# Shaping a nanobody against a Helicobacter GP-PDE domain-containing protein

Let us begin with a phenylalanine. It stood on a helix in the middle of the binding site, with a second phenylalanine and an arginine on one side and a polar loop on the other. It belonged to our target, a GP-PDE domain-containing protein from Helicobacter. Every structure here was modelled and every effect on binding predicted from those models, so nothing was measured.

The target sequence: MIIIGYYPIVSESFSKISDIEGIDNTQGLVWFDSSDDKMFFLSRFCLQNNVPYAVKIENIKDLLIYANLKAKYVLLQKSPEKYQKIAETYLLDTKILYIIEEIEEIEEIAKMGIDGVIFEQVLC

The starting nanobody: EVQLVESGGGLVQPGGSLRLSCAASGFTFSENWMYWVRQAPGKGLEWVATIETDGSNKYYVDSVKGRFTISRDNAKKSLYLQMNSLRAEDTAVYYCARNFVERDPETGLYVIKEYRGQGTLVTVSS

Folding the sequences together gives this model.
């Protein structure tokens, strides 16, 4: 299980962007809300430039689209089990990160077989 | 050496049309996204339009949607901007641009690189 944002585990840094200029002077992984990716401009720019990225999504359609656009992660607030089942059915390379606030949530999410979790404070 | 040379600017009346051209050399044009940016008198640079490598996707700032069309000819290494229904607020120096991201090997940070030509002046006035 991938765990992002919990000491003592070394994990990737996440930098929020809303446009391509936000990439400048960052390192690690950039992320954005799917609502900020107008006409898939940000995701396609990142793919073209080999910039790894994550996308916060709200529907299964976007999981399938961003997986084809080579997103490293998708970030979920709801129903991770439904998304994970589809990702496994189609053997998607994109990993699912469920957004959590407390370490105690990990056991329940792990029992669902979800790829990983990310602590909400990493995304601030 | 990267070179971008804009042409086709001039004086035009409101509602008129112009077609800008950009000749590119010194890089693999067909492998690069291309951009038009503009700078109005006394203002900063404004992004206008972007076109992907094969022309499959085009993006526009809201103020020009439906009036401007970006296009490219990879065989001629040329970028174009067709400007219709021109308005006084479209008055600017227009630049052809190439942007891409590199990773700085010393710091590991992403660096946005931008190359622009000298620009071509478009004046929309009655």
């Amino acid at each position: 299980m991938i765990i992002i944002g919990y000491y003592p585990i070394v994990s990737e840094s996440f930098s929020k962007i809303s446009d391509i200029e936000g990439i400048d002077n960052t390192q690690g992984l950039v992320w954005f809300d799917s609502s900020d990716d107008k006409m898939f401009f940000l995701s396609r720019f990142c793919l073209q430039n080999n910039v790894p990225y994550a996308v916060k999504i709200e529907n299964i359609k976007d999981l399938l689209i961003y997986a084809n656009l080579k997103a490293k992660y998708v970030l979920l607030q709801k129903s991770p089990e439904k998304y994970q089942k589809i990702a496994e059915t189609y053997l998607l390379d994109t990993k699912i990160l469920y957004i959590i606030e407390e370490i105690e949530e990990i056991e329940e999410i792990a029992k669902m077989g979800i790829d990983g979790v990310i602590f909400e404070q990493v995304l601030c | 050496e990267v070179q971008l040379v804009e042409s086709g600017g001039g004086l035009v009346q409101p509602g008129g049309s112009l077609r800008l051209s950009c000749a590119a050399s010194g890089f693999t044009f067909s492998e690069n996204w291309m951009y038009w940016v503009r700078q109005a008198p006394g203002k900063g640079l404004e992004w206008v339009a972007t076109i992907e490598t094969d022309g499959s996707n085009k993006y526009y700032v809201d103020s020009v949607k439906g009036r401007f069309t970006i296009s490219r000819d990879n065989a001629k290494k040329s970028l174009y901007l067709q400007m219709n229904s021109l308005r006084a607020e479209d008055t600017a120096v227009y630049y052809c641009a190439r942007n891409f991201v590199e990773r700085d090997p010393e710091t590991g940070l992403y660096v946005i690189k931008e190359y622009r030509g000298q620009g071509t002046l478009v004046t929309v006035s009655s």

Numbering ran sequentially along each chain, without an antibody scheme. That central phenylalanine was target F45. The binder's W33, in CDR1, lay against it and target F41, R44 and Q48. CDR2 met the same helix, while CDR3 stretched from F45 to the target loop spanning D24 to G28. This was our first working design, and each candidate mutated whichever working design was current.

1. G108T, in CDR3, left the predicted chance of binding about the same. The glycine had only grazed target T26 and Q27. Threonine formed a hydrogen bond to Q27, but binder Y110 lost its contact with that residue and its bond to the target's G28 backbone, perhaps an even trade. The mutation was not kept.

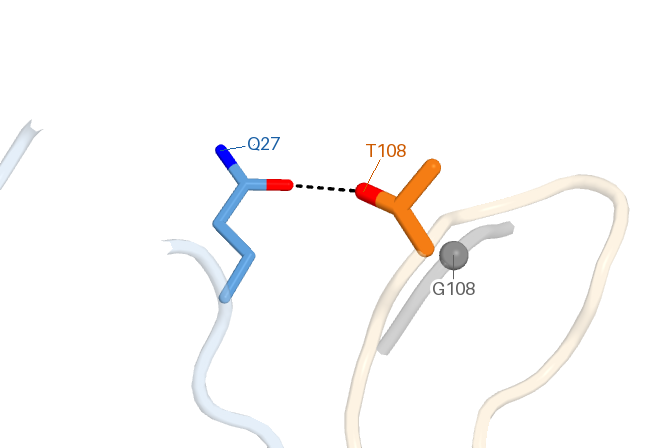
G108T beside target Q27, with the old residue in gray, the new one in orange and the target in blue. In every panel, a dashed line is a polar contact in that particular model; the text counts only contacts that most of the models share.

2. W33N/V101L made binding far less likely, by the model. Tryptophan had covered the target helix, and V101, in CDR3, had nestled against target F45, N49 and V51. The candidate could not be placed reliably, so there were no new contacts to read. Losing the large ring or crowding the valine's niche could each have been responsible.

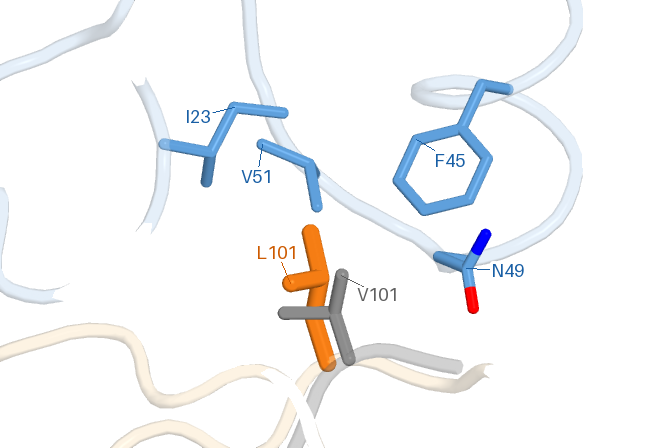
V101L, one mutation of the pair, with target I23, F45, N49 and V51.

3. With F100N/V101S, the model again found binding far less likely. Binder F100 had merely brushed target N49, whereas V101 had made substantial nonpolar contact. No trustworthy arrangement emerged. A small polar serine seemed a poor match for target F45 and V51, though this pair alone could not assign the blame.

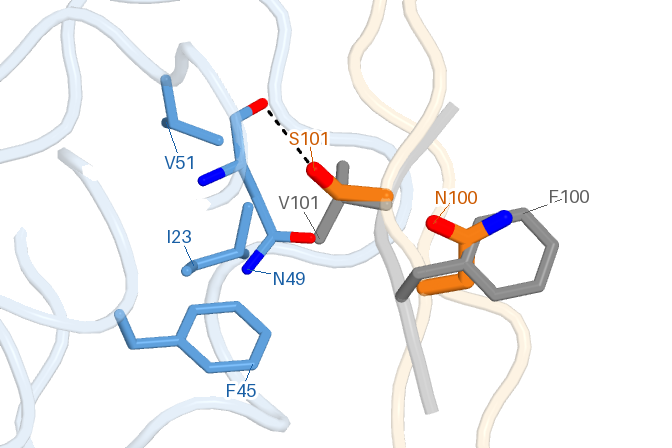
F100N/V101S with target I23, F45, N49 and V51.

4. The E52Y candidate was far less likely to bind, according to the model. This CDR2 glutamate had formed a salt bridge with target R44, while tyrosine leaned on F41 instead. The nanobody shifted, gaining contacts at target I20 and T26, but its W33 left R44 and Q48, and its E31 lost a backbone bond to Q48. The charge pair had probably helped hold the binder in register.

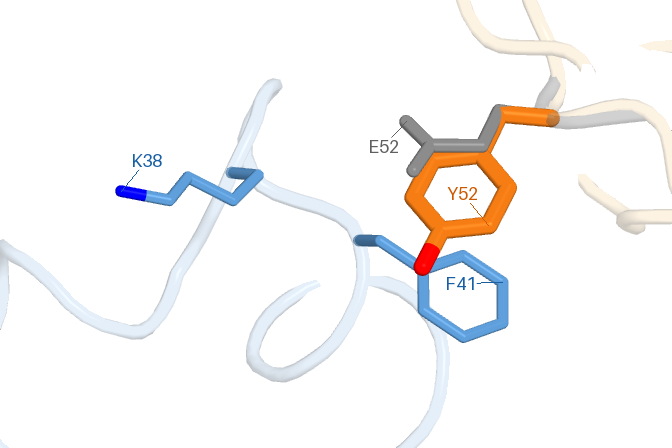
E52Y with target K38 and F41, the old binder overlaid on the new pose.

5. Y59Q, also in CDR2, lowered the modelled likelihood of binding. Tyrosine had rested against target M39 and F41, and glutamine kept only M39. The likely cost was the aromatic contact with F41, which a flexible amide could not supply.

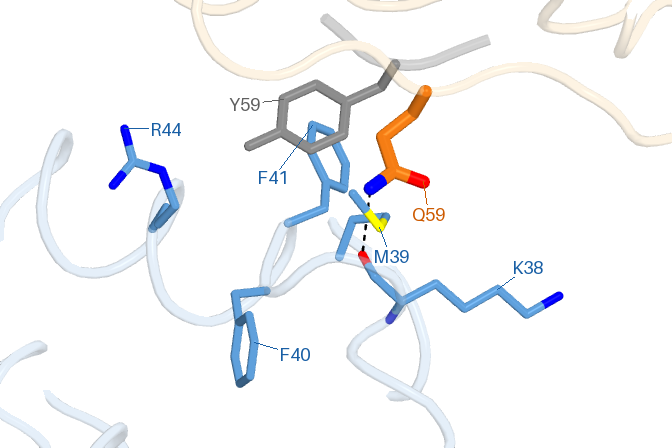
Y59Q among target K38, M39, F40, F41 and R44.

6. For L109E/Y110P, in CDR3, binding was predicted to be far less likely. L109 had lain along target N25, T26 and Q27, while Y110 had touched I23, Q27 and V51 and paired its backbone with those of N25 and T26. Glutamate found no lasting partner, proline retained only V51, and the binder moved. Proline lacks a backbone NH, so it plausibly disrupted the pairing, but neither mutation was tried alone.

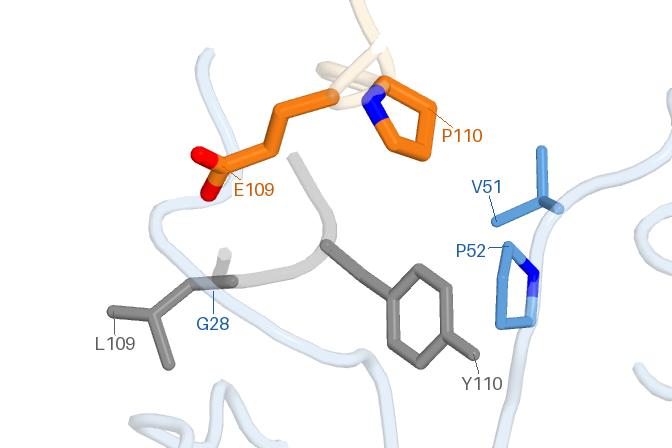
L109E/Y110P with target G28, V51 and P52, the old binder overlaid on the new pose.

7. F100N by itself was about as likely to bind as the working design, by the model, and was not adopted. The faint touch on target N49 disappeared, as did binder V101's backbone bond to N49 and binder I112's contact with target E21, all without evident cost. This pointed to V101S as the main problem in candidate 3.

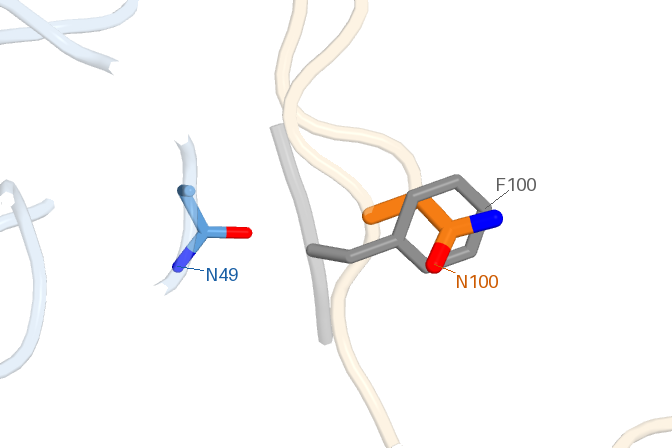
F100N beside target N49.

8. G108H made no real difference to the predicted likelihood of binding, and glycine stayed. Histidine skimmed target T26 and Q27 just as glycine had, and binder Y110 lost its bond to target G28. Having tolerated both threonine and histidine, position 108 appeared to lie at the rim.

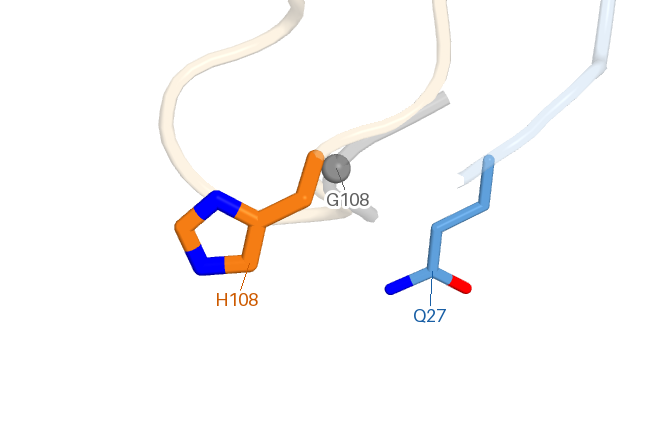
G108H beside target Q27.

9. The model judged Y35R/F100D less likely to bind. Y35, in CDR1, had scarcely reached target I20 and F45, and arginine gained a salt bridge to target E21. Aspartate at 100 made no stable contact, while binder V101 lost its bond to target N49 and binder Y110 lost Q27 and G28. Similar losses had been tolerated before, so the contacts did not fully explain the decline.

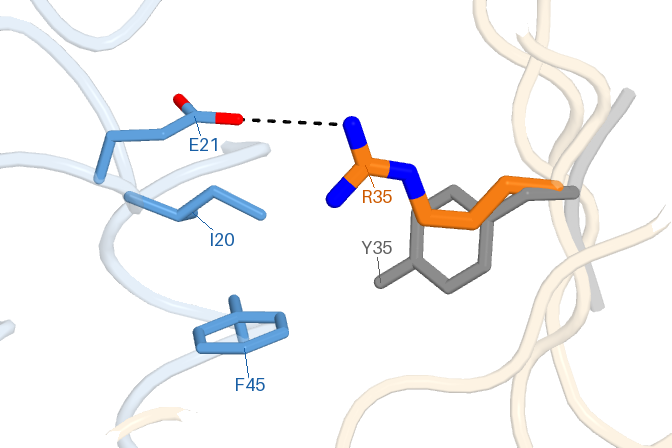
Y35R, one mutation of the pair, with target I20, E21 and F45.

10. I112A, in CDR3, made binding less likely in the prediction. Isoleucine had pressed against target E21 and D24. Alanine kept the D24 contact and the backbone hydrogen bond to it but fell short of E21, and binder Y110 again lost target Q27 and G28. Side-chain reach seemed to matter here.

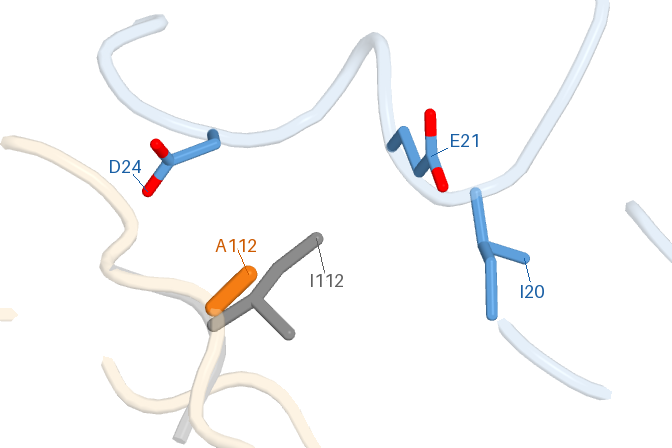
I112A with target I20, E21 and D24.

11. After T53H, in CDR2, the computed chance of binding was essentially unchanged. Both side chains only just reached target Q48, and no other contact changed, suggesting another peripheral position. The starting sequence remained the working design.

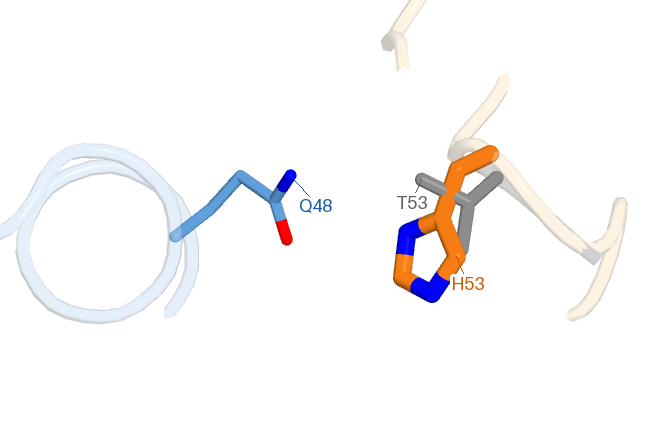
T53H beside target Q48.

12. W33N/Y110T was, by the model, far less likely to bind. It removed both the ring that covered the target helix and the ring that met target I23 and V51, and no dependable complex resulted. Both candidates carrying W33N had fared badly, but each had a second mutation that could have accounted for it.

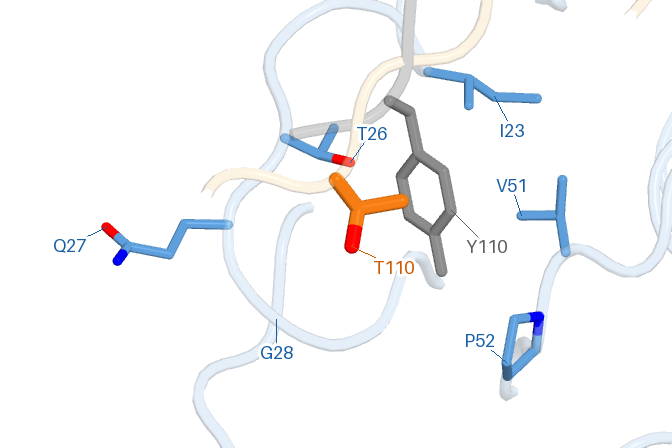
Y110T, one mutation of the pair, with target I23, T26, Q27, G28, V51 and P52.

13. I112L made the nanobody more likely to bind, by the model. Leucine preserved isoleucine's contacts with target E21 and D24, including the backbone bond, and also reached I20. The two side chains were the same size, so branching farther from the backbone probably gave the better fit. This became the working design.

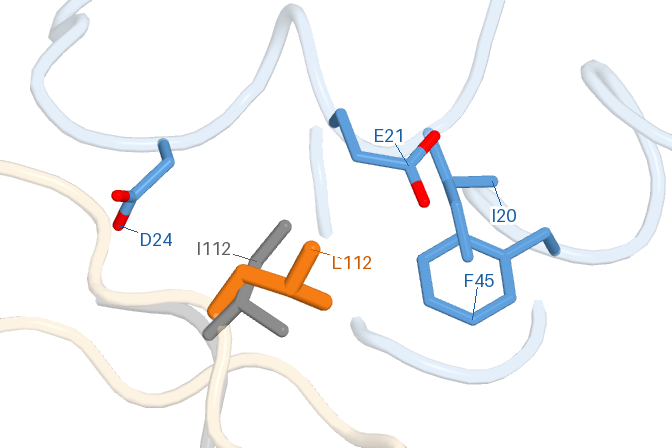
I112L with target I20, E21, D24 and F45.

14. N99Y/L112N raised the predicted likelihood of binding over that leucine design. In CDR3, N99 had hardly met target I20 and F45, whereas tyrosine settled against both. Asparagine at 112 gave up leucine's packing with target I20 and E21, but hydrogen-bonded to the backbones of I20 and D24 and kept the existing D24 contacts. Binder L109 and Y110 shed some contact with the target loop. Either the nonpolar filling or the new bonds might have driven the gain, and both mutations were carried forward.

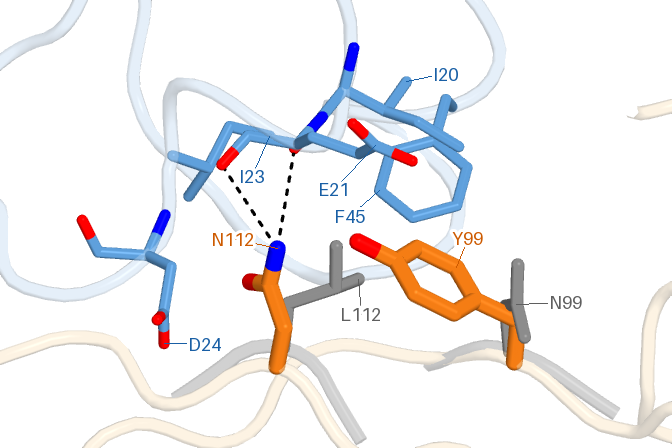
N99Y/L112N with target I20, E21, I23, D24 and F45.

15. W33I left this new working design far less likely to bind, in the model's estimate, and was dropped. Isoleucine still touched target F41, F45 and Q48 but missed R44, and regained loop contacts at binder L109 and Y110 did not compensate. Here position 33 was tested alone, and being hydrophobic was apparently insufficient without tryptophan's broad, flat face.

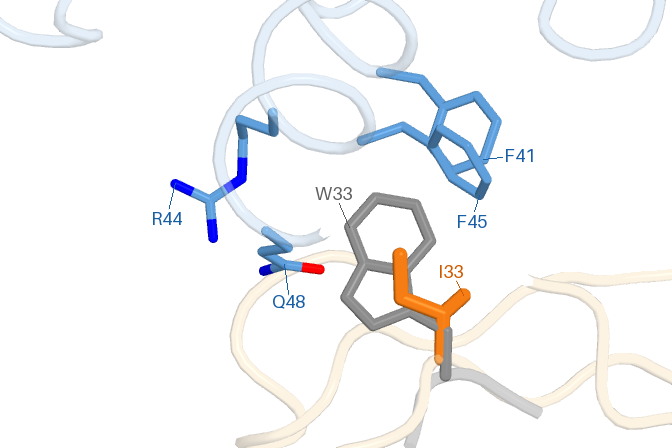
W33I with target F41, R44, F45 and Q48.

The best design overall was candidate 14. It differed from the start by N99Y/I112N, was predicted to be more likely to bind, and had a confidently modelled interface.

Its sequence: EVQLVESGGGLVQPGGSLRLSCAASGFTFSENWMYWVRQAPGKGLEWVATIETDGSNKYYVDSVKGRFTISRDNAKKSLYLQMNSLRAEDTAVYYCARYFVERDPETGLYVNKEYRGQGTLVTVSS

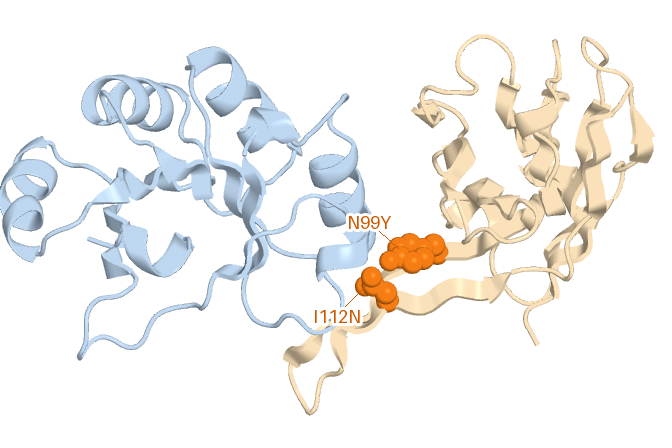
The whole final complex, with the target in pale blue, the binder in pale orange and the N99Y/I112N side chains as orange spheres.

So what did this target want? Along its helix, the predictions favored a broad tryptophan at binder position 33 over F41, R44 and F45, an acid at 52 facing R44, and an aromatic ring at 59 against M39 and F41. In CDR3 they favored a compact nonpolar valine at 101, with leucine at 109 and tyrosine at 110 following the target loop, the latter backbone to backbone. At 112 they favored a side chain that reached target I20, either leucine or, best of all, asparagine together with tyrosine at 99.

The single mutations tried at binder positions 53, 100 and 108 offered little. The predictions argued against shrinking 33 or 112, removing the charge at 52 or the ring at 59, and, less directly, putting a polar residue at 101 or proline at 110. Nor did they favor the paired charges at 35 and 100, even with a new salt bridge.